Q: The target is a cyclophilin-like domain-containing protein from Emticicia, possibly just one domain of it: MNHHTQQVKVKSGEQIWVLNLNDCPASRGLMAFLPLSLRLTDLFGVQKYARLPEALTESGICMQKAEIGQVAYWAPGPGIVIFYRQYQLMPDSGFYLLGKIDSGANMLNIGQHNELRMEIS

The starting design is a 93-residue minibinder: SEERRRRENRVARELKAILKRARRILRRMAREGASDQELVRFALEIAYIGIELASQIRKEEDEGTPAYIIFNFDNALSALQKTFNEIREAAEQ

Co-folded model of the target and the binder:
């Protein structure tokens, strides 16, 4: 049955997170790039940005606010954004929700990482 | 063409200059008492604009030039991030 969210293992060094992707065209497009290595740009202690190799279909929920751990698609990058602290601003072009990382106490660790490897679990 | 490459190189220099000017503005905002939220908001607005412009330039330059533009933008954004961190650290003293 093909109704479940997809889980993506997200790794950096010894740290491992699990990203739960929503079922939408953008998330399925991201899955098609996996495995994927991303260089993270830290944006002022509140979110990480990584450029994608290709654009995704703009689909899914256009976010009005972000919760810690959420991962969004940003078409003008094209890229993804990972929110790990509160201070958040939505660009006019919008962020489209892709999924959420299982957060727990270790979500704050993502701020110390400059690279991620994403692969299907 | 050569004229297109010249215009695109000028745009890359202007983007770098905008990011450098943003660093000075951040410092001024901090001196004038801007809150952490105001500083983050300004910095994010500049970063979003800069990333979008750099991406447009990359899409338009498939040959030889994108690496130069990406390098200059990445360095300028890192410098903006460093300035932001310095301001934040000073406020905590």
């Amino acid at each position: 049955m093909n109704h479940h969210t997809q889980q993506v293992k997200v790794k950096s060094g010894e740290q491992i997170w699990v990203l739960n992707l929503n079922d939408c065209p953008a998330s399925r497009g991201l899955m098609a790039f996996l495995p994927l290595s991303l260089r993270l740009t830290d944006l002022f202690g509140v979110q990480k940005y990584a450029r994608l190799p290709e654009a995704l279909t703009e689909s899914g929920i256009c976010m009005q606010k972000a919760e810690i751990g959420q991962v969004a698609y940003w078409a003008p990058g094209p890229g993804i954004v990972i929110f790990y602290r509160q201070y958040q601003l939505m660009p006019d072009s919008g962020f489209y929700l892709l999924g959420k990382i299982d957060s727990g106490a270790n979500m704050l660790n993502i701020g110390q990482h400059n690279e991620l490897r994403m692969e299907i679990s | 063409s050569e004229e297109r490459r010249r215009r695109e190189n000028r745009v890359a220099r202007e983007l770098k200059a905008i990011l450098k000017r943003a660093r000075r503005i951040l410092r001024r905002m901090a001196r004038e008492g801007a809150s952490d939220q105001e500083l983050v908001r300004f910095a994010l607005e500049i970063a979003y604009i800069g990333i979008e412009l750099a991406s447009q330039i990359r899409k338009e330059e498939d040959e030889g030039t994108p690496a130069y533009i990406i390098f200059n933008f990445d360095n300028a954004l890192s410098a903006l991030q460093k300035t932001f961190n310095e301001i934040r650290e000073a406020a905590e003293q």

How does it sit on the target?

A: All structures and binding outcomes here are predictions, with no experimental measurement behind them. The binder presents its second and third helices. Its Ala43, Leu44, Ala47, Leu80, Gln81 and Phe84 gather around target Phe44. Nearby, binder Tyr48 hydrogen-bonds to target Gln47 and lies against Trp74 and Phe95, while binder Ile51 meets target Tyr49 and Trp74. Binder Ser55 hydrogen-bonds to the target backbone at Pro76 and Gly77. This design is the first template, meaning the best design so far, against which each variant is compared.

Q: What does the replacement E52A in helix 2 do?

A: It is predicted to boost binding, and the variant becomes the template. Binder Glu52 rests against target Pro76, whereas alanine only grazes Pro76 and Trp74. Binder Glu45 also loses contact with target Leu89. The benefit may come from removing a carboxylate from a nonpolar spot, where it would be poorly solvated.

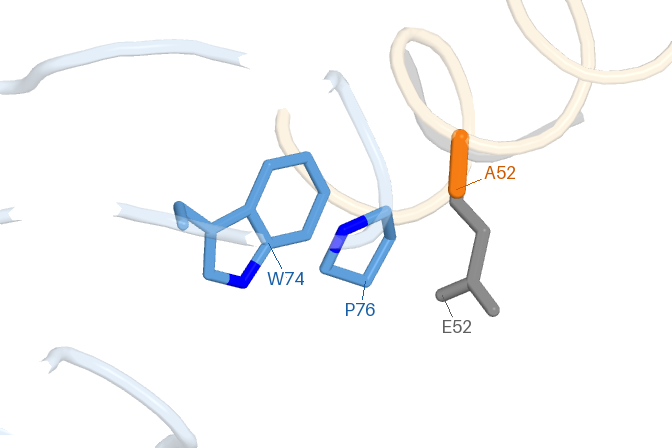
E52A beside target Trp74 and Pro76, with the old side chain gray, the new one orange and target residues blue. Dashes in these pictures mark polar contacts in a single prediction; the text counts only contacts that most of the models share.

Q: How about Q37E, earlier in that helix?

A: Predicted binding is essentially unchanged, so the template keeps Gln37. The glutamine lies against target Tyr87, while glutamate instead hydrogen-bonds to the backbone of target Gln88. Among other shifts, Tyr87 gains binder Leu44 as a partner and loses Val40. These exchanges may simply cancel.

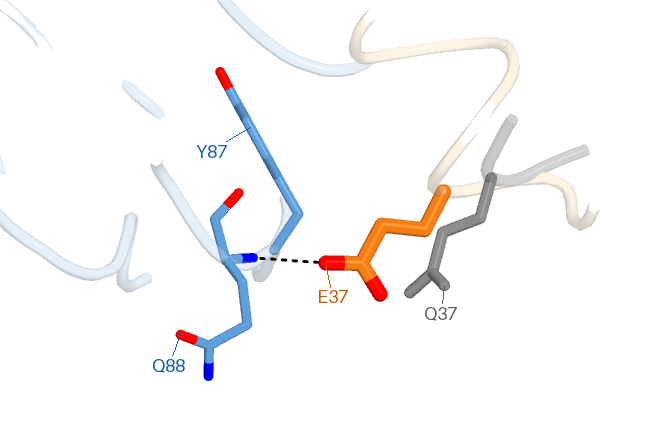
Q37E with target Tyr87 and Gln88.

Q: And R88D in helix 3?

A: This variant is predicted to bind worse and is set aside. Binder Arg88 only brushes target Phe44 and Tyr87, and aspartate makes no lasting contact. So small a loss explains little; the reversed charge or aspartate's poor fit in helices may matter more.

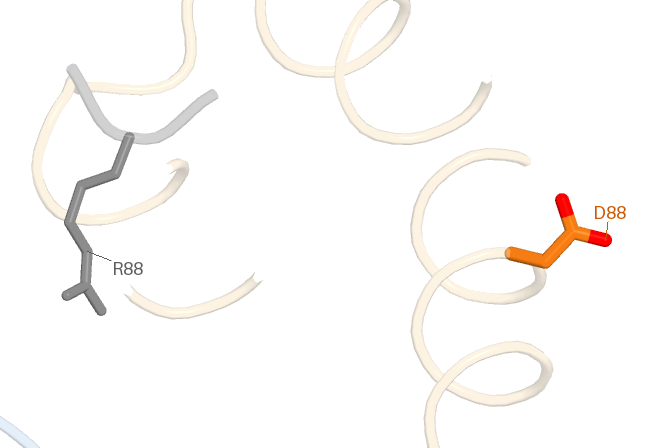
R88D, with the old binder laid onto the new pose and no target residue near enough to draw.

Q: What happens with Y48I in helix 2?

A: Predicted binding is reduced, and Tyr48 stays. In the template, this tyrosine contacts target Leu43, Trp74, Val81 and Phe95 and hydrogen-bonds to Gln47. Isoleucine retains only Trp74 and Phe95. New contacts elsewhere, with target Met90 and Tyr87, apparently cannot make up for the ring's reach and its hydroxyl.

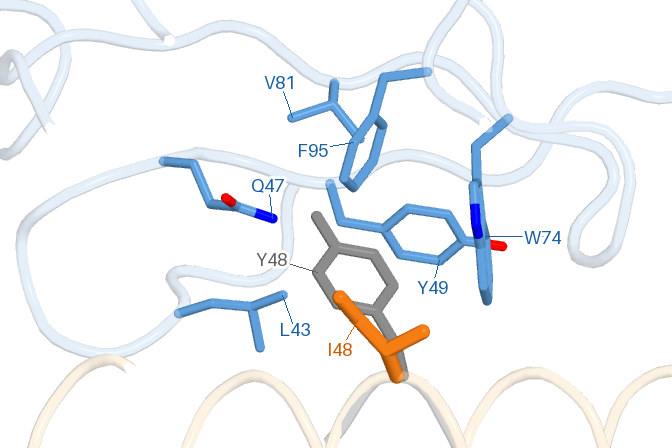
Y48I among target Leu43, Gln47, Tyr49, Trp74, Val81 and Phe95.

Q: What about L44I/D74E/Q81N, spanning helices 2 and 3?

A: The combination is predicted to diminish binding and is dropped. Compared with leucine, binder Ile44 keeps target Phe44 and Gln47 and adds Tyr87, but loses Leu43 and Val46. Binder Asn81 preserves glutamine's hydrogen bond to the target Phe44 backbone and adds one to the Asp42 backbone. Binder position 74 has no stable contact before or after. Poorer packing by isoleucine is possible, but no replacement can be singled out.

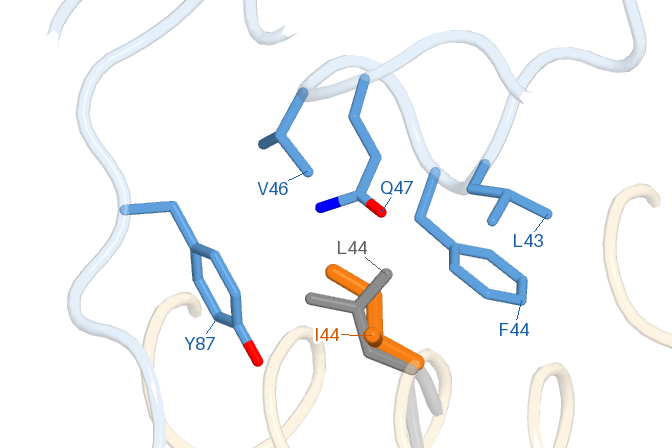
L44I with target Leu43, Phe44, Val46, Gln47 and Tyr87.

Q: How does V40L/I46A/D74E fare?

A: Predicted binding is improved, and all three replacements enter the template. In helix 2, binder Leu40 keeps valine's contacts with target Val46 and Tyr87 and also reaches Phe44. Binder Arg41, Leu44 and Tyr48 pick up target Met90, Tyr87 and Tyr49, respectively. Binder positions 46 and 74 make no persistent contact, so the longer hydrophobic side chain at 40 is a plausible cause, though its effect is not isolated.

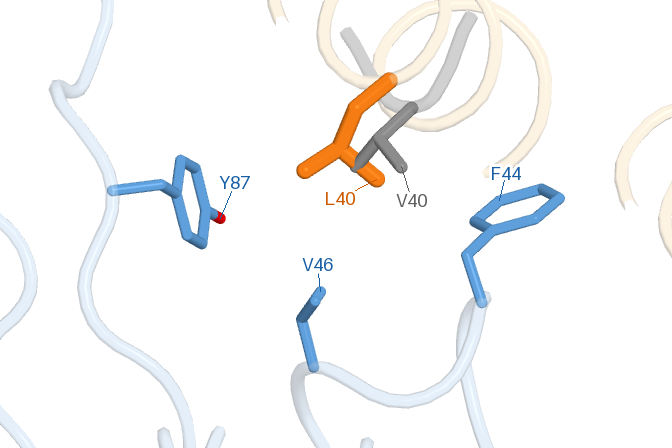
V40L with target Phe44, Val46 and Tyr87.

Q: What does Q37E/R88K do?

A: It leaves predicted binding about level, and the template stands. Binder position 37 trades a faint touch on target Tyr87 for one on Gln88, and binder Lys88 gives up arginine's marginal contact with target Phe44. Since lysine is tolerated here and aspartate is not, charge or helix stability may count for more than that contact.

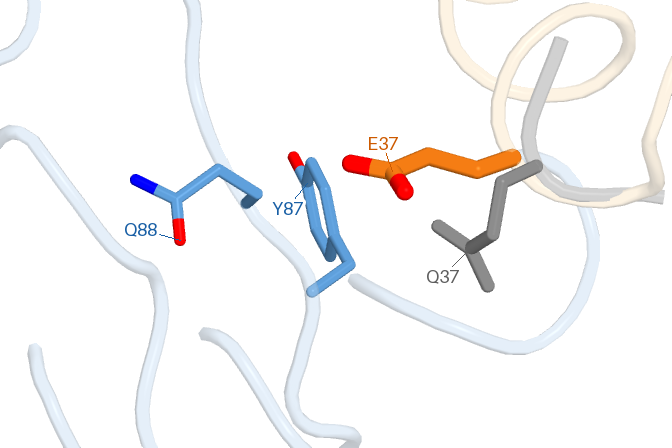
Q37E beside target Tyr87 and Gln88.

Q: And R41G/E45F, a turn apart in helix 2?

A: The pair is predicted to bind worse and is not kept. Binder Arg41 and Glu45 both lean on target Met90, and neither new residue holds a target contact. Binder Gln37 gains a hydrogen bond to the target Gln88 backbone, apparently too little to compensate. Uncovering Met90 could be the cost, and glycine may also loosen the helix.

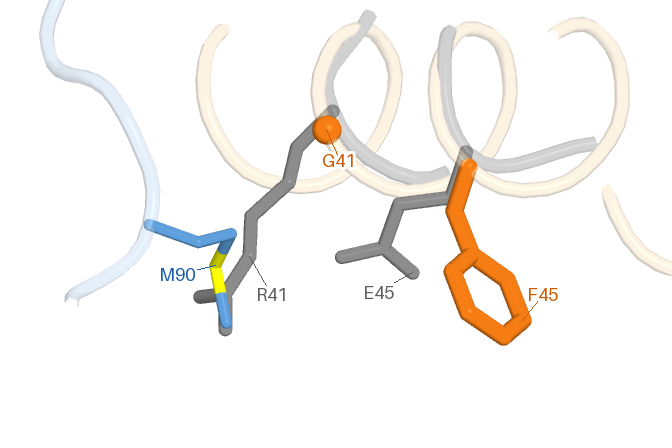
R41G/E45F with target Met90.

Q: What comes of N9R/F73L, in helices 1 and 3?

A: This variant is predicted to bind better and becomes the template. Neither position has a stable target contact before or after, so the contacts do not explain the gain. An effect on the binder's own fold or overall charge is conceivable, from either replacement.

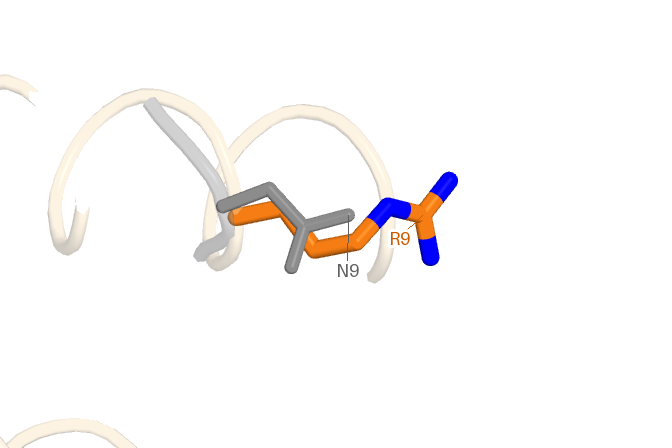
N9R, with no target residue close enough to draw.

Q: How about S55A/S78E?

A: There is no real change in predicted binding, and both serines stay. In helix 2, binder Ala55 still sits against target Gly77 but lacks the hydroxyl that bonds to its backbone. Binder position 78, in helix 3, engages the target in neither form, and binder Tyr48 loses target Val81. The serine's hydrogen bond appears dispensable in this setting.

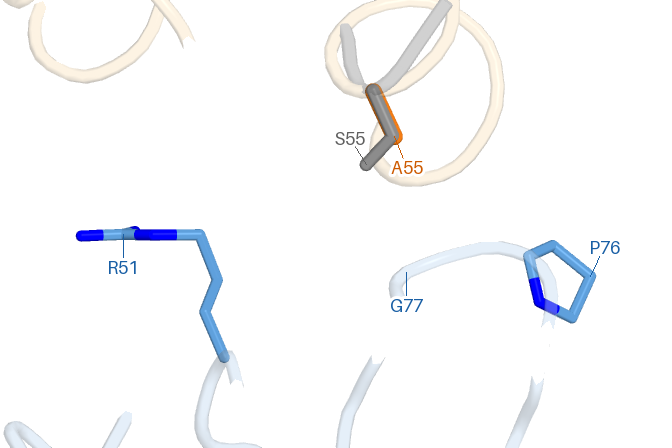
S55A near target Arg51, Pro76 and Gly77.

Q: What does L44I/Q81N do on this template?

A: Predicted binding is about the same, and the pair is not adopted. Binder Ile44 holds only target Phe44, giving up Leu43, Val46, Gln47 and Tyr87, while binder Asn81 again adds a bond to the target Asp42 backbone. That bond may offset the lost packing, or binder Leu40 may cushion it. The contacts do not settle why the earlier variant containing this pair fares differently.

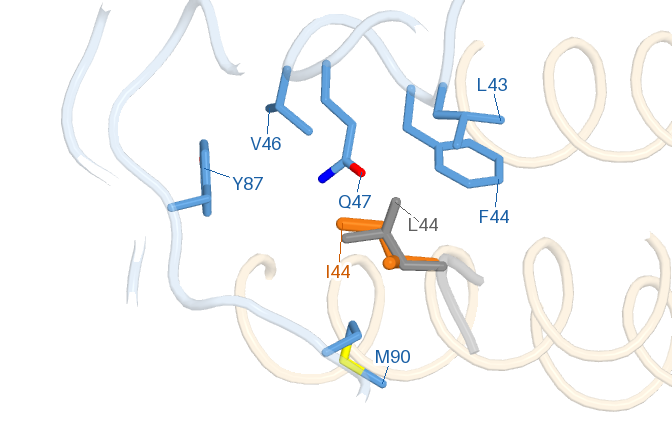
L44I among target Leu43, Phe44, Val46, Gln47, Tyr87 and Met90.

Q: And L44A?

A: It is predicted to diminish binding sharply, so Leu44 stays. Alanine touches only target Phe44, and binder Arg41, Tyr48 and Ser55 lose their packing against target Met90, Tyr49 and Gly77, respectively. Isoleucine in the previous variant has the same sole partner without these wider losses, which suggests that hydrophobic bulk here helps seat the whole helix.

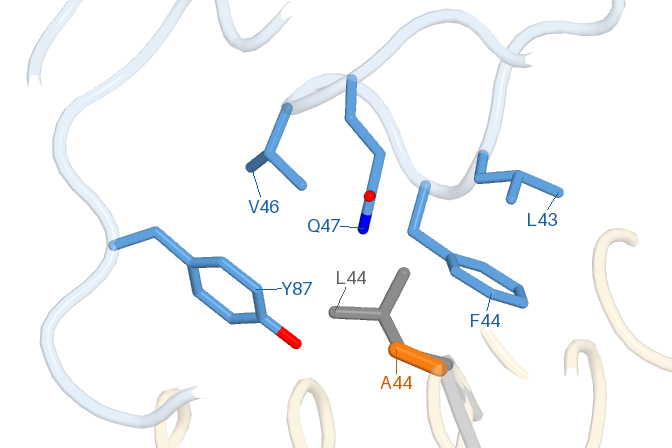
L44A with target Leu43, Phe44, Val46, Gln47 and Tyr87.

Q: What happens with E8A/K20R/Q81N?

A: Predicted binding holds steady, and the template is retained. Binder positions 8 and 20, in helix 1, have no lasting target contact. Binder Asn81 bonds to the backbone of target Asp42 as well as Phe44. Elsewhere, binder Ala47 gains target Leu43 and binder Ser55 bonds to the target Pro76 backbone, while binder Tyr48 loses target Val81. Either amide seems to serve at binder position 81, perhaps because an extra hydrogen bond merely replaces one to water.

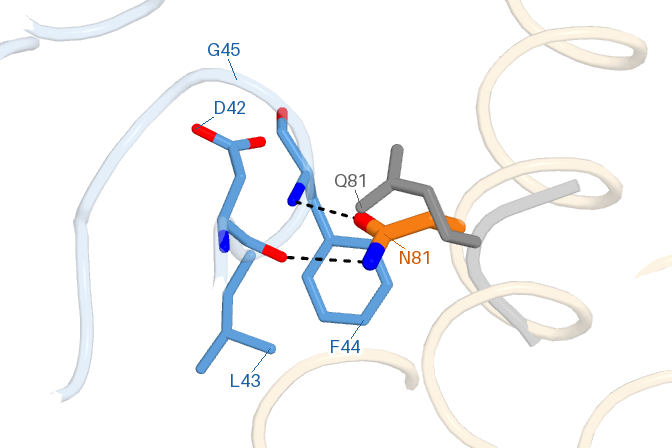
Q81N with target Asp42, Leu43, Phe44 and Gly45.

Q: How does A43L/A52L, in helix 2, turn out?

A: Predicted binding is reduced, and both alanines remain. Binder Leu43 contacts target Phe44 as alanine does, and binder Leu52 still only skims target Trp74 and Pro76. Meanwhile, binder Phe84 loses target Phe44 and binder Tyr48 loses target Tyr49. The added bulk finds no new partners and may displace its neighbors, though either leucine could be responsible.

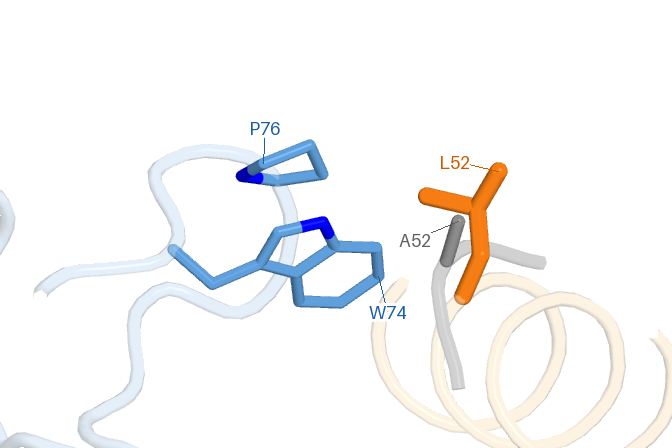
A52L beside target Trp74 and Pro76.

Q: What about R41I?

A: The variant is predicted to bind about as well as the template, which keeps Arg41. Isoleucine maintains the contact with target Met90 and adds Tyr87, while binder Tyr48 slips away from target Val81. Arginine probably contributes through its nonpolar stem, a role that isoleucine can fill and glycine cannot.

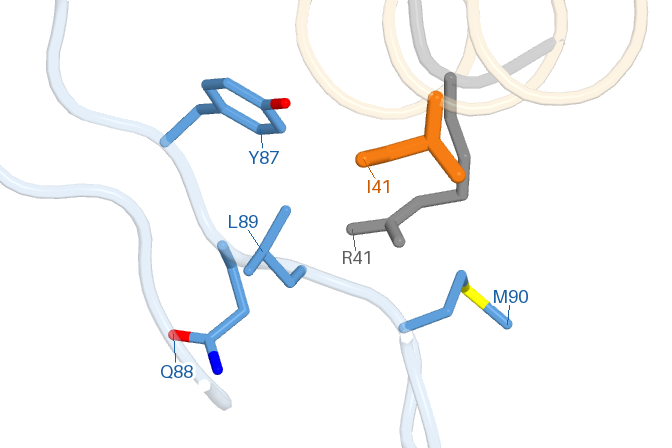
R41I with target Tyr87, Gln88, Leu89 and Met90.

Q: And D36P?

A: Predicted binding is effectively unchanged, so Asp36 stays. Neither residue makes a sustained target contact. Proline often disrupts helices, but this position lies early in helix 2, where it may be easier to accommodate.

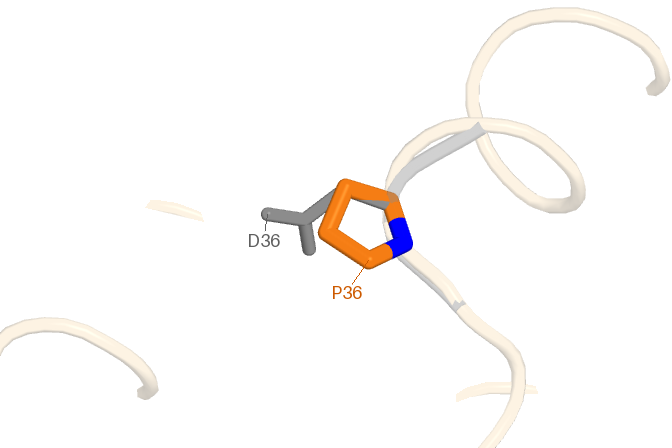
D36P, with no target residue near enough to show.

Q: What does A47G do, further along that helix?

A: It is predicted to diminish binding and is not carried forward. The methyl group of binder Ala47 rests on target Phe44. Glycine loses that contact, and binder Leu44 also loses target Leu43. A small gap beside the aromatic ring and a more flexible helix could both contribute.

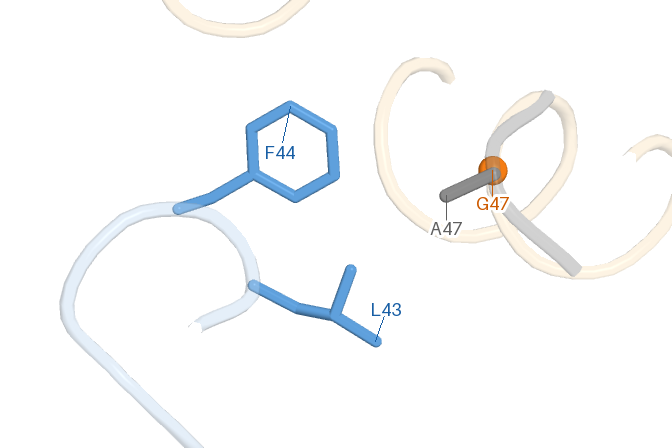
A47G with target Leu43 and Phe44.

Q: Which design comes out best overall?

A: The template carrying N9R/V40L/I46A/E52A/F73L/D74E. It is predicted to bind far better than the starting design, and its interface is modelled with confidence. Its sequence is: SEERRRRERRVARELKAILKRARRILRRMAREGASDQELLRFALEAAYIGIALASQIRKEEDEGTPAYIIFNLENALSALQKTFNEIREAAEQ

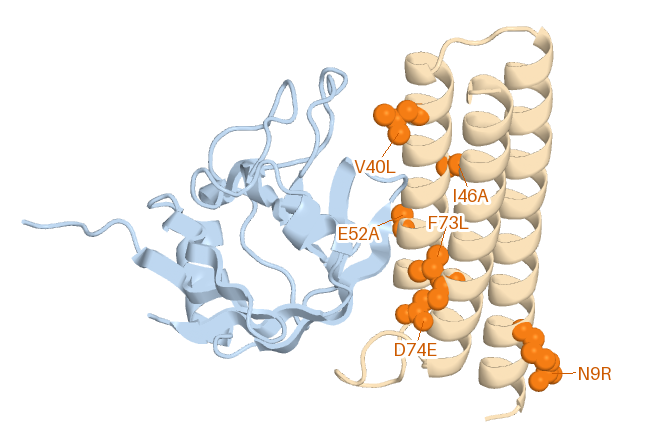
The final complex, with the target pale blue, the binder pale orange and side chains that differ from the start as orange spheres.

Q: What does this target want from a binder?

A: The predictions favor a close hydrophobic fit around target Phe44, supplied by binder Leu40, Ala43, Leu44 and Ala47 in helix 2 and Leu80 and Phe84 in helix 3. On the binder, position 44 needs bulk, with leucine the safest choice, and position 47 does better with alanine than glycine. Glutamine or asparagine at 81 bonds to the target backbone.

Beside that cluster, the predictions favor tyrosine at binder position 48, which bonds to target Gln47 and joins binder Ile51 against target Tyr49 and Trp74. Binder position 41 suits a side chain able to cover target Met90, and position 52 suits alanine over glutamate.

The changes to avoid in the binder are shrinking Leu44 to alanine, trading Tyr48 for isoleucine, putting glycine on the binding face of helix 2, enlarging Ala43 and Ala52 together, and placing aspartate at 88. Extra hydrogen bonds to the target backbone bring little predicted benefit.